The target is an HTH HARE-type domain-containing protein from Methanobrevibacter sp., or possibly one domain of it: MSSAIQKNNKRELIKAIVHTYLKLKGEATAKELSVFINENNLMYGSIQAGYISNILSRATVNSTDKRFKTENGVWSLNI

The starting binder is an antibody Fv: VH: EVQLQESGPSLVKPSQTLSLTCSVTGDSISGKAWSWIRKFPGNKLEYMGYITHDGDTYYHPSLKSRISITRDTSKNQHYLQLSSVTTEDTATYYCANLTRDYWGEGTLVTVSA VL: DIVLTQSPATLSVTPGDSVSLSCRASQSVLKYLHWYQQKSHESPRLLIKYISDLLSGIPSRFSGSGSGTDFTLSINSVETEDFGMYFCQQDRLLLATFGGGTKLEIK

Co-folded model of the target and the binder:
Amino acid sequence: MSSAIQKNNKRELIKAIVHTYLKLKGEATAKELSVFINENNLMYGSIQAGYISNILSRATVNSTDKRFKTENGVWSLNI
Amino acid sequence: EVQLQESGPSLVKPSQTLSLTCSVTGDSISGKAWSWIRKFPGNKLEYMGYITHDGDTYYHPSLKSRISITRDTSKNQHYLQLSSVTTEDTATYYCANLTRDYWGEGTLVTVSA
Amino acid sequence: DIVLTQSPATLSVTPGDSVSLSCRASQSVLKYLHWYQQKSHESPRLLIKYISDLLSGIPSRFSGSGSGTDFTLSINSVETEDFGMYFCQQDRLLLATFGGGTKLEIK
Repeated sequence: MSSAIQKNNKRELIKAIVHTYLKLKGEATAKELSVFINENNLMYGSIQAGYISNILSRATVNSTDKRFKTENGVWSLNI
Repeated sequence: EVQLQESGPSLVKPSQTLSLTCSVTGDSISGKAWSWIRKFPGNKLEYMGYITHDGDTYYHPSLKSRISITRDTSKNQHYLQLSSVTTEDTATYYCANLTRDYWGEGTLVTVSA
Repeated sequence: DIVLTQSPATLSVTPGDSVSLSCRASQSVLKYLHWYQQKSHESPRLLIKYISDLLSGIPSRFSGSGSGTDFTLSINSVETEDFGMYFCQQDRLLLATFGGGTKLEIK
């Protein structure tokens, strides 16, 4: 489905942006990640913090992308 | 409860290397970013630099030739070294995690002959 | 380097007064402007993130405004516990910088 492919591409792009941010800054809240994406116009439309948290949490559960971990609402990269 | 505590000498002679330790309790330093900030007499704050979760360091240009931030995850500590100090390096030194708003109590270091 | 210039350097007021503290950036910091309070013999404490987002537990008499290069911290009806130093901080790029601070003191 074209719509399903577009949604998957959007999520993968968000994860790539988050990965780069965490590599440079070390850790971030979902709010900080949302501000980074939106202030720098990295995505079409506004990306909410809750959407980022959902994407990162599902990536962790599905085990196909184990780059991310969270502790007390703060996201970081797995070592 | 997370606590950060700075330790090291309170008096250092000019041209020596200032060495400080930040000891962290209540949380692991692994996987997190850690900063050093200092406050001069006159209440000016300077962000000195930070070390990332994977060991990369980023320093302010004014200090780049003299500063080193390192860590030892097995001791749950991170460190500041500042070489070739002068009296202008007299300040209260803080370790911090700015993302989580963790700050140490600060330690006054006086550089005097 | 992004330089943050705070004014005034000292602000002497009576409890109950309302005040505004200025922070000006040498270049745009977008939304990456934050405010800290530091009382005597204490560590800095974050009050406001991203210009206007008040942290949990911070009294509603504190507010932030501004954009780009000009920012303001406002305190409506100053209380005795509010006296101390106030710093703006930017982290648009990798390294943060702080303003020179404003000392809020009792008149």

HC and LC mark the binder's heavy and light chains, and residues without a chain label belong to the target. Numbering runs sequentially along each chain. All structures and binding effects here come from calculation, not from experiment.

The site includes a helix end and loop running from Lys23 to Glu27, with the strand residues Glu71 and Leu77 nearby. Beside them lies a helical surface bearing Lys31, Glu32, Val35, Glu39 and Asn40. The heavy chain covers most of the first region, while the light chain covers the second and reaches across to Leu24 and Lys25. Each variant is made from and compared with the baseline, the best design so far.

## Variant 1

What happens when HC S30R puts a long, positive side chain in CDR-H1?

Result: The mutation is predicted to be harmless but no help, so the baseline stays. Serine only grazes Ile79, and arginine does the same, finding no partner for its charge.

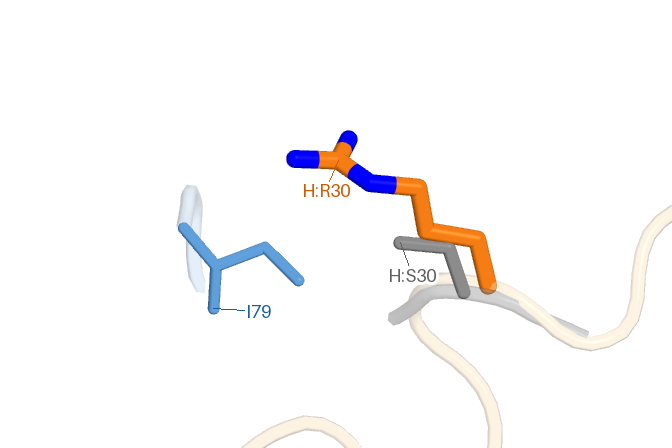
HC S30R near Ile79, with the old side chain in gray, the new one in orange and target residues in blue. Here and below, any dashes link polar atoms that lie close in one sampled model; the text counts only contacts that most of the models share.

## Variant 2

How do the larger side chains of HC T99K + LC Y50W fare in CDR-H3 and CDR-L2?

Result: The calculation has no clear preference, and neither mutation is kept. HC Lys99 retains threonine's packing on Glu27 and adds packing on Lys25, a hydrogen bond to Tyr21 and a salt bridge to Glu32. LC Trp50 covers the same residues as tyrosine. Meanwhile, HC Arg100 loses its salt bridge to Glu71, which may offset the gains.

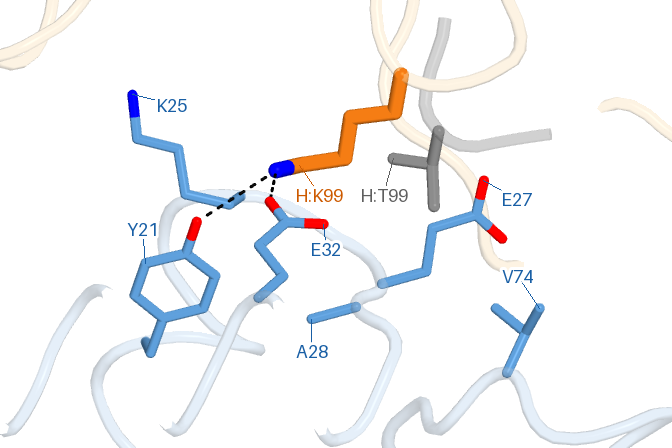
HC T99K with Tyr21, Lys25, Glu27 and Glu32.

## Variant 3

What follows from HC R100F + LC L93Q, which alters both CDR3 loops?

Result: The pair is predicted to be very harmful and is dropped. In the baseline, HC Arg100 forms salt bridges with Glu27 and Glu71, and the backbone of LC Leu93 hydrogen-bonds to Lys25. The variant cannot be placed reliably on the target. Removing a positive charge beside the glutamates is a plausible cause, but neither mutation is tested alone.

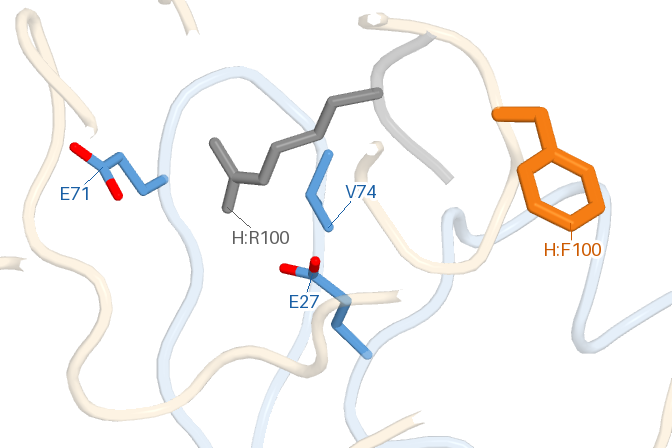
HC R100F overlaid on the baseline pose, with Glu27, Glu71 and Val74.

## Variant 4

Does adding a methyl group to CDR-H1 through HC G31A matter?

Result: The predicted effect is neutral, and glycine remains. Glycine brushes Gly26, Ser76 and Ile79. Alanine also brushes Lys69, but makes no substantial contact.

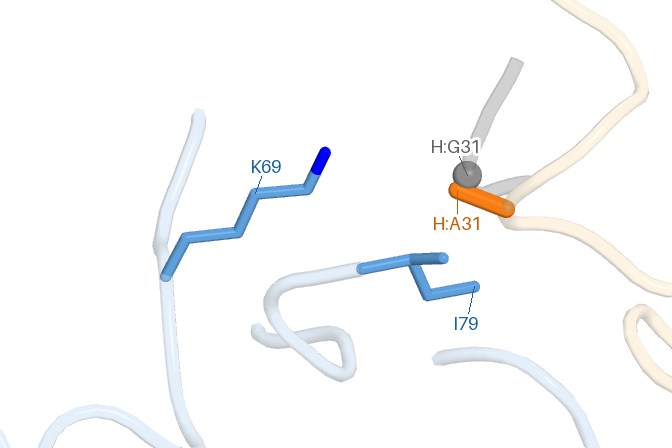
HC G31A with Lys69 and Ile79.

## Variant 5

What do the amide side chains of LC K31N + LC L94Q do in CDR-L1 and CDR-L3?

Result: The calculation strongly disfavors them, leaving the baseline unchanged. LC Lys31 lies against Glu39, though also near the like charge of target Lys31. LC Leu94 rests on Leu24 and bonds to Lys25 through its backbone. No dependable pose emerges for the variant. Losing a positive charge near Glu39, or a nonpolar surface near Leu24, could contribute.

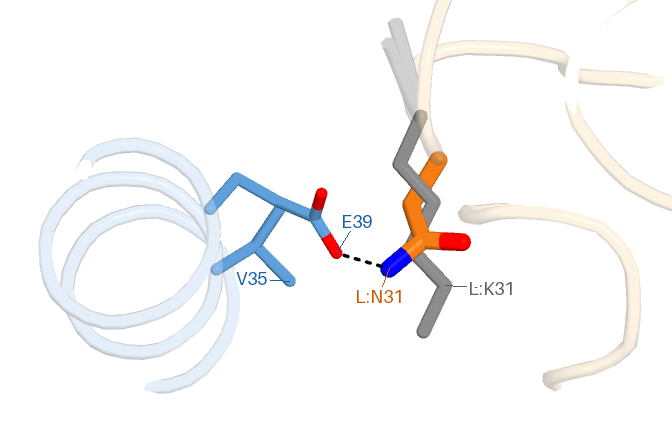
LC K31N with Val35 and Glu39.

## Variant 6

How does HC T52N + HC R100G + LC K49T affect the design?

Result: It is predicted to be very harmful and is set aside. HC Thr52 in CDR-H2 only skims Lys23 and Leu24, whereas HC Arg100 pairs with Glu27 and Glu71, and the framework residue LC Lys49 pairs with Glu32. The variant's placement is uncertain. Neither glycine nor threonine can form a salt bridge, so lost charge pairing is a reasonable suspect.

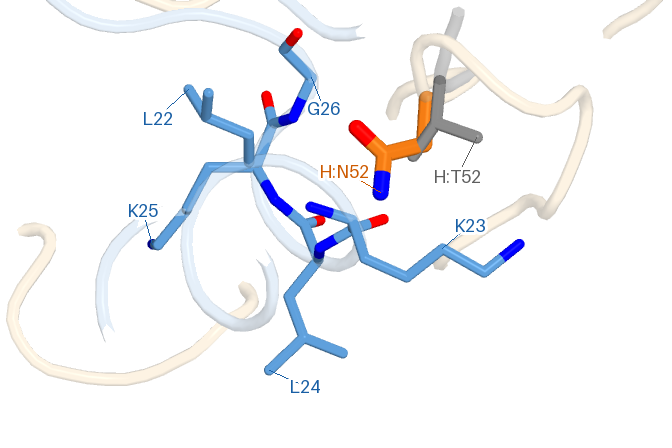
HC T52N overlaid on the baseline pose, with Leu22 through Gly26.

## Variant 7

What is the effect of HC K32Q + HC D54E + HC Y58L, spanning CDR-H1 and CDR-H2?

Result: The set is heavily disfavored by the calculation and is not kept. In the baseline, HC Lys32 packs against Glu27 and pairs with Glu71, HC Asp54 pairs with Lys23, and HC Tyr58 grazes Leu24. The mutations remove a charge, lengthen an acid and replace a ring. Without a trustworthy pose, their effects cannot be separated.

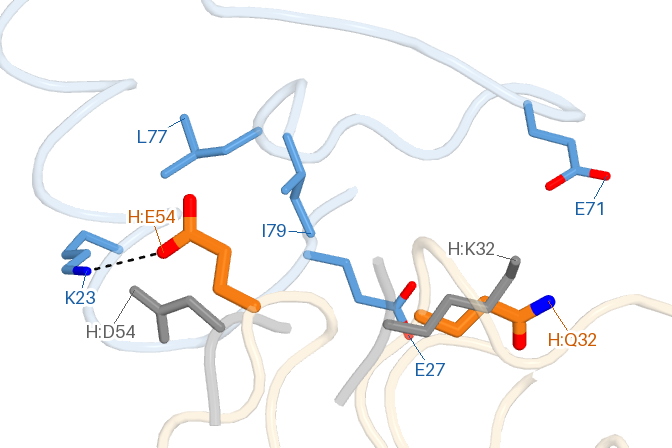
HC D54E and HC K32Q with Lys23, Glu27 and Glu71.

## Variant 8

What happens when LC Y32H exchanges one ring for another in CDR-L1?

Result: Histidine is predicted to be harmful, so the baseline stands. LC Tyr32 lies against Val35 and Glu39 and hydrogen-bonds to Asn40. The variant has no reliable pose, but histidine's smaller, more polar ring may cover the nonpolar Val35 less well.

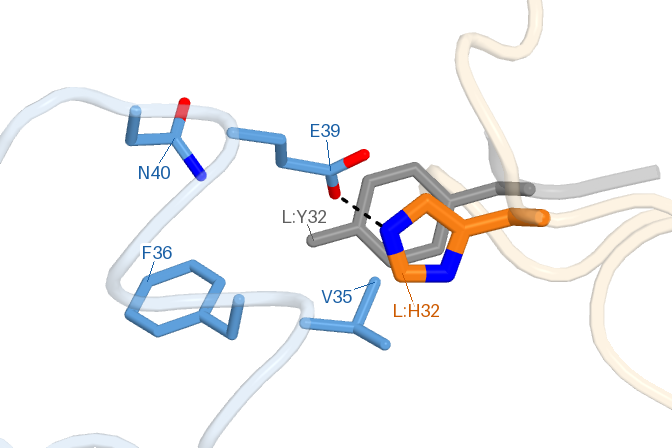
LC Y32H with Val35, Phe36, Glu39 and Asn40.

## Variant 9

How does the design respond to HC G31D + HC Y58N at the edge of the interface?

Result: Predicted binding is about the same, and the pair is not adopted. HC Asp31 gains a salt bridge to Lys69 but also sits near Glu71, so attraction and repulsion may cancel. HC Asn58, like the tyrosine before it, hardly reaches Leu24.

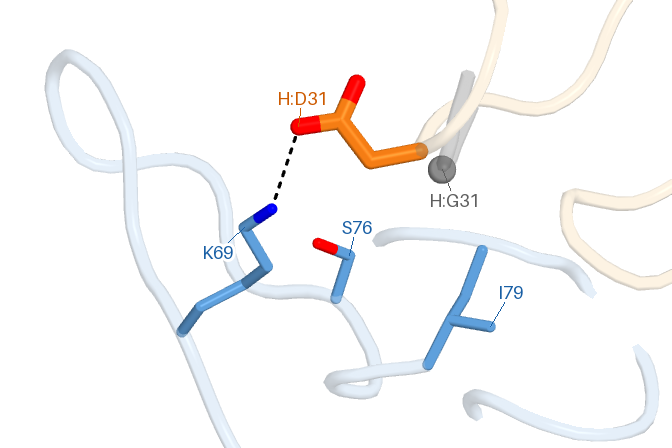
HC G31D with Lys69, Ser76 and Ile79.

## Variant 10

What comes of replacing leucines in CDR-L1 and CDR-L3 with LC L30K + LC L94I?

Result: The pair is predicted to be helpful and becomes the baseline. LC Leu30 only skims Glu39 and Asn40, whereas lysine packs against Glu39 and hydrogen-bonds to its backbone. LC Ile94 loses leucine's contacts with Leu24 and Lys25.

The heavy chain adjusts too. HC His53 gains a hydrogen bond to the Lys23 backbone and packing on Leu24 and Lys25, while HC Lys32 and HC Asp54 lose their salt bridges and HC Tyr50 loses its bond to the Leu24 backbone. Lysine plausibly suits the polar patch at Glu39 better than leucine, but the credit belongs to the pair.

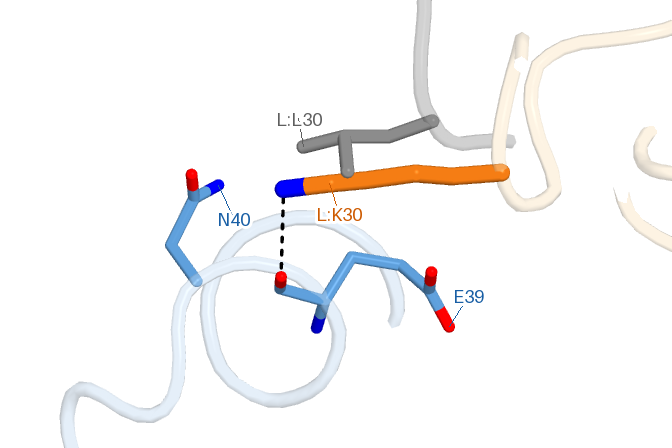
LC L30K with Glu39 and Asn40.

## Variant 11

What does HC G55E + HC L98N + HC T99A do to CDR-H2 and CDR-H3?

Result: The calculation favors this variant, and all three mutations carry forward. HC Leu98 has no lasting contact, but asparagine hydrogen-bonds to the Lys25 backbone. HC Ala99 keeps the packing on Glu27, and HC position 55 makes no steady contact before or after.

The pose shifts: HC Ser30 meets Ile79, HC Lys32 packs against Gly26 and pairs with Glu27, and HC His53 gives up its recent gains. Both the new bond and the new seating may contribute.

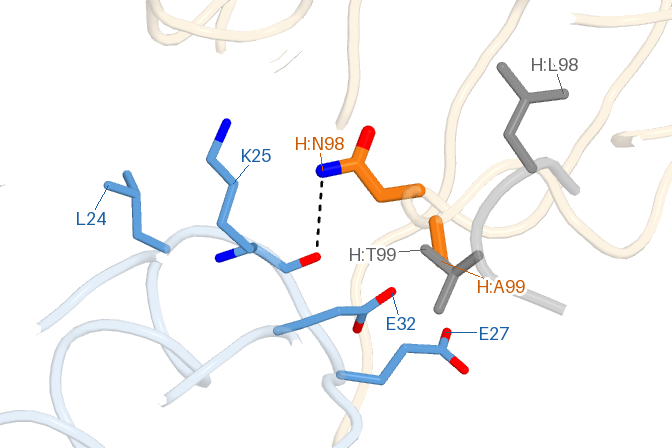
HC T99A and HC L98N with Leu24, Lys25, Glu27 and Glu32.

## Variant 12

How does the interface take the rings introduced by HC A99Y + LC K31H?

Result: They are predicted to be very harmful and are discarded. In the baseline, HC Ala99 sits against Glu27 and LC Lys31 against Glu39. The variant finds no convincing pose. Tyrosine may be too rigid and bulky where a flexible lysine is tolerated in variant 2. However, LC Lys31 is also replaced, as in variant 5, so either mutation could be responsible.

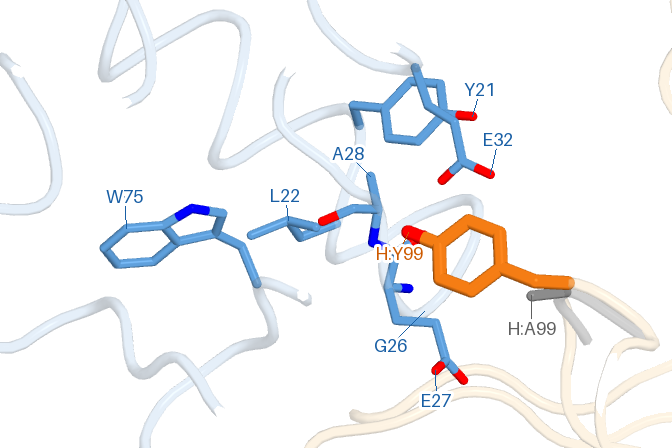
HC A99Y overlaid on the baseline pose, with Tyr21, Glu27, Glu32 and Trp75.

## Variant 13

What happens with HC Y50I + HC Y58F + LC L93F, around Leu24 and Lys25?

Result: The calculation strongly disfavors the set, and the baseline holds. There, HC Tyr50 hydrogen-bonds to the Leu24 backbone, HC Tyr58 packs against Leu24, and the LC Leu93 backbone bonds to Lys25. Isoleucine lacks tyrosine's hydroxyl, and a ring at LC position 93 might disturb the loop. Both ideas are tentative because the variant cannot be placed with confidence.

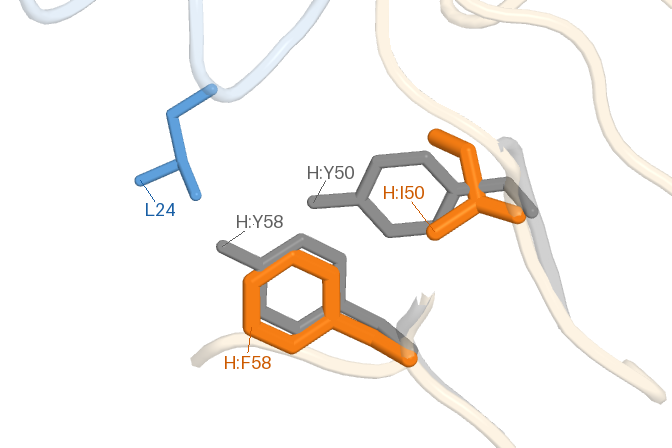
HC Y58F and HC Y50I overlaid on the baseline pose, with Leu24.

## Variant 14

What is the effect of removing a hydroxyl with LC Y32F?

Result: This mutation is predicted to be helpful and joins the baseline. Phenylalanine gives up the hydrogen bond to Asn40, keeps the packing on Val35 and Glu39, and adds Phe36. Taken with the histidine variant, this suggests that a nonpolar ring matters more here than a polar bond. A hydroxyl must shed water to enter an interface, and its hydrogen bond does not always repay that cost.

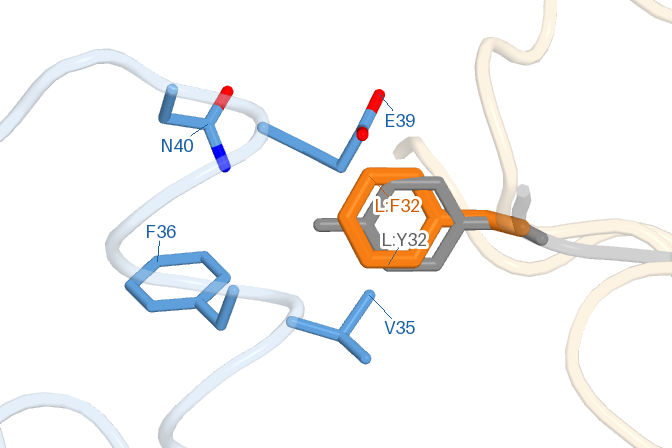
LC Y32F with Val35, Phe36, Glu39 and Asn40.

## Variant 15

What happens when HC N98L restores the original leucine in CDR-H3?

Result: The reversal is disfavored by the calculation, so asparagine stays. Leucine loses the bond to the Lys25 backbone and makes no steady contact of its own. Salt bridges from HC Lys32 to Glu27 and from HC Asp56 to Lys23 also disappear, and renewed contacts of HC Arg100 with Glu27 and Val74 apparently do not compensate. This single mutation isolates HC Asn98 as a contributor, probably through its hydrogen bond.

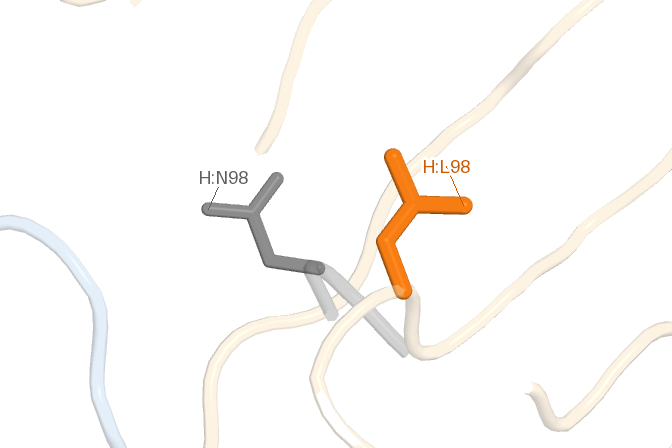
HC N98L with the baseline binder overlaid on the variant's pose and no target residue near enough to draw.

## Variant 16

How does HC K32N + HC Y58A + LC K30H fare?

Result: The predicted harm is large, and nothing is kept. In the baseline, HC Lys32 lies across Gly26, Glu27 and Ser76 and pairs with Glu27. LC Lys30 hydrogen-bonds to Asn40 and the Glu39 backbone, while HC Tyr58 makes only glancing contact. The variant's pose is unresolved, but shorter, largely neutral side chains may be unable to do the work of the lysines.

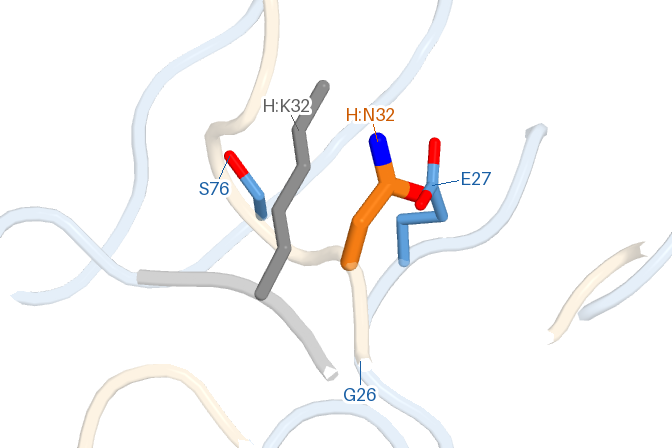
HC K32N overlaid on the baseline pose, with Gly26, Glu27 and Ser76.

## Variant 17

What follows from HC A33S + LC K30R + LC Y50V?

Result: The calculation heavily disfavors the combination, which is dropped. HC Ala33 in CDR-H1 brushes Lys25 and Gly26, LC Lys30 bonds to Glu39 and Asn40, and LC Tyr50 covers Glu32 and Val35. Arginine keeps the charge but changes the bonding geometry, and valine offers less surface than tyrosine or the tryptophan of variant 2. With no reliable pose, the cause remains open.

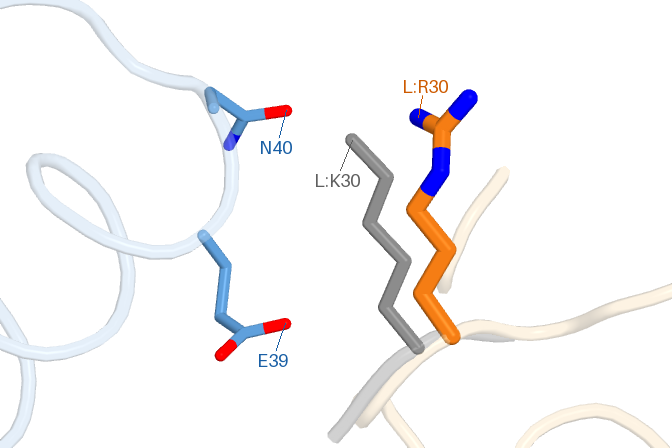
LC K30R overlaid on the baseline pose, with Glu39 and Asn40.

## Variant 18

What do the larger side chains of HC G31M + HC H53Y + HC D56E do in CDR-H1 and CDR-H2?

Result: They are predicted to be very harmful, and the baseline remains. HC Met31 packs against Leu77, Asn78 and Ile79, where glycine makes little contact. HC Tyr53 keeps histidine's packing on Lys23 and Leu77 but loses Ile79, and HC Glu56 preserves the salt bridge to Lys23. Elsewhere, HC Lys32 and HC Ala99 stop packing on Glu27, and the like-charged HC Asp27 approaches it. Disruption around Glu27 may outweigh the new packing, though the contacts do not fully explain so large an effect.

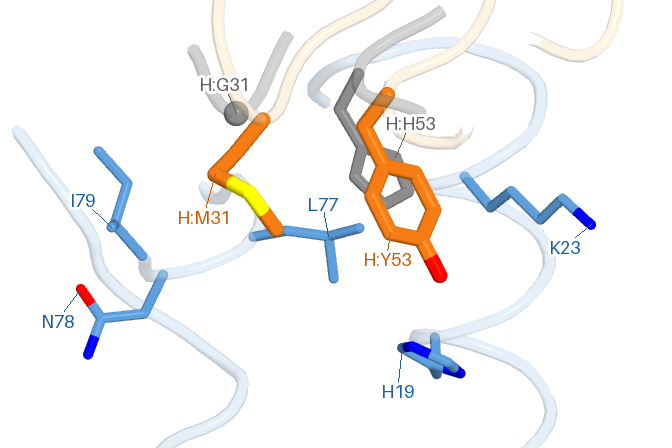
HC G31M and HC H53Y with Lys23, Leu77, Asn78 and Ile79.

## The resulting design

The best design is variant 14, which carries HC G55E + HC L98N + HC T99A + LC L30K + LC Y32F + LC L94I. The calculation strongly favors it over the start and models its interface with confidence.

Its sequence is: VH: EVQLQESGPSLVKPSQTLSLTCSVTGDSISGKAWSWIRKFPGNKLEYMGYITHDEDTYYHPSLKSRISITRDTSKNQHYLQLSSVTTEDTATYYCANNARDYWGEGTLVTVSA VL: DIVLTQSPATLSVTPGDSVSLSCRASQSVKKFLHWYQQKSHESPRLLIKYISDLLSGIPSRFSGSGSGTDFTLSINSVETEDFGMYFCQQDRLILATFGGGTKLEIK

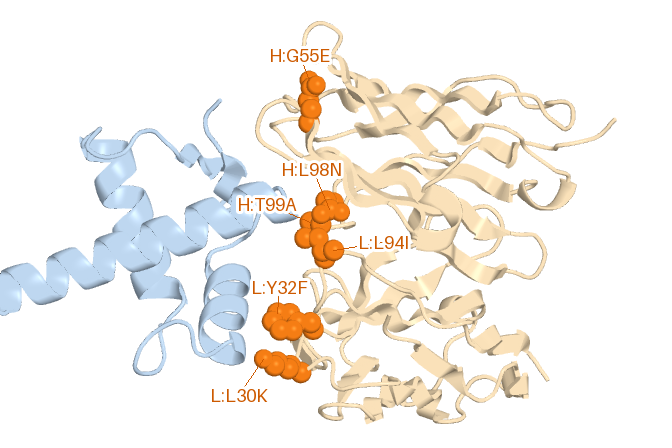
The whole final complex, with the target in pale blue, the binder in pale orange and side chains that differ from the start as orange spheres.

## What this target wants

On the helical surface, the predictions favor a nonpolar ring at LC position 32 against Val35 and Phe36, with phenylalanine ahead of tyrosine and histidine behind both. The favored design surrounds that ring with LC Tyr50 over Glu32 and Val35 and with complementary charges: LC Lys30 and LC Lys31 at Glu39, LC Lys49 at Glu32, and LC Asp53 at target Lys31.

From Lys23 to Glu27, the predictions favor hydrogen bonds to the target backbone, most clearly from HC Asn98 to Lys25. In the final model, HC Tyr50 also bonds to the Leu24 backbone, LC Ile94 packs against Leu24, and the LC Leu93 backbone bonds to Lys25. HC Asp54 and HC Asp56 pair with Lys23, while HC Lys32, HC Asn97 and the small HC Ala99 meet Glu27.

The evidence is most direct for LC Phe32 and HC Asn98, each tested alone. The other preferences rest on modelled contacts or grouped mutations. The predictions disfavor combinations that strip positive residues from beside the target's glutamates, replace either chain's Tyr50 with a branched aliphatic residue, or loosen the packing around Glu27. They show no gain from arginine at HC position 30 or alanine at HC position 31, and extra contacts at this edge are no guarantee of better predicted binding.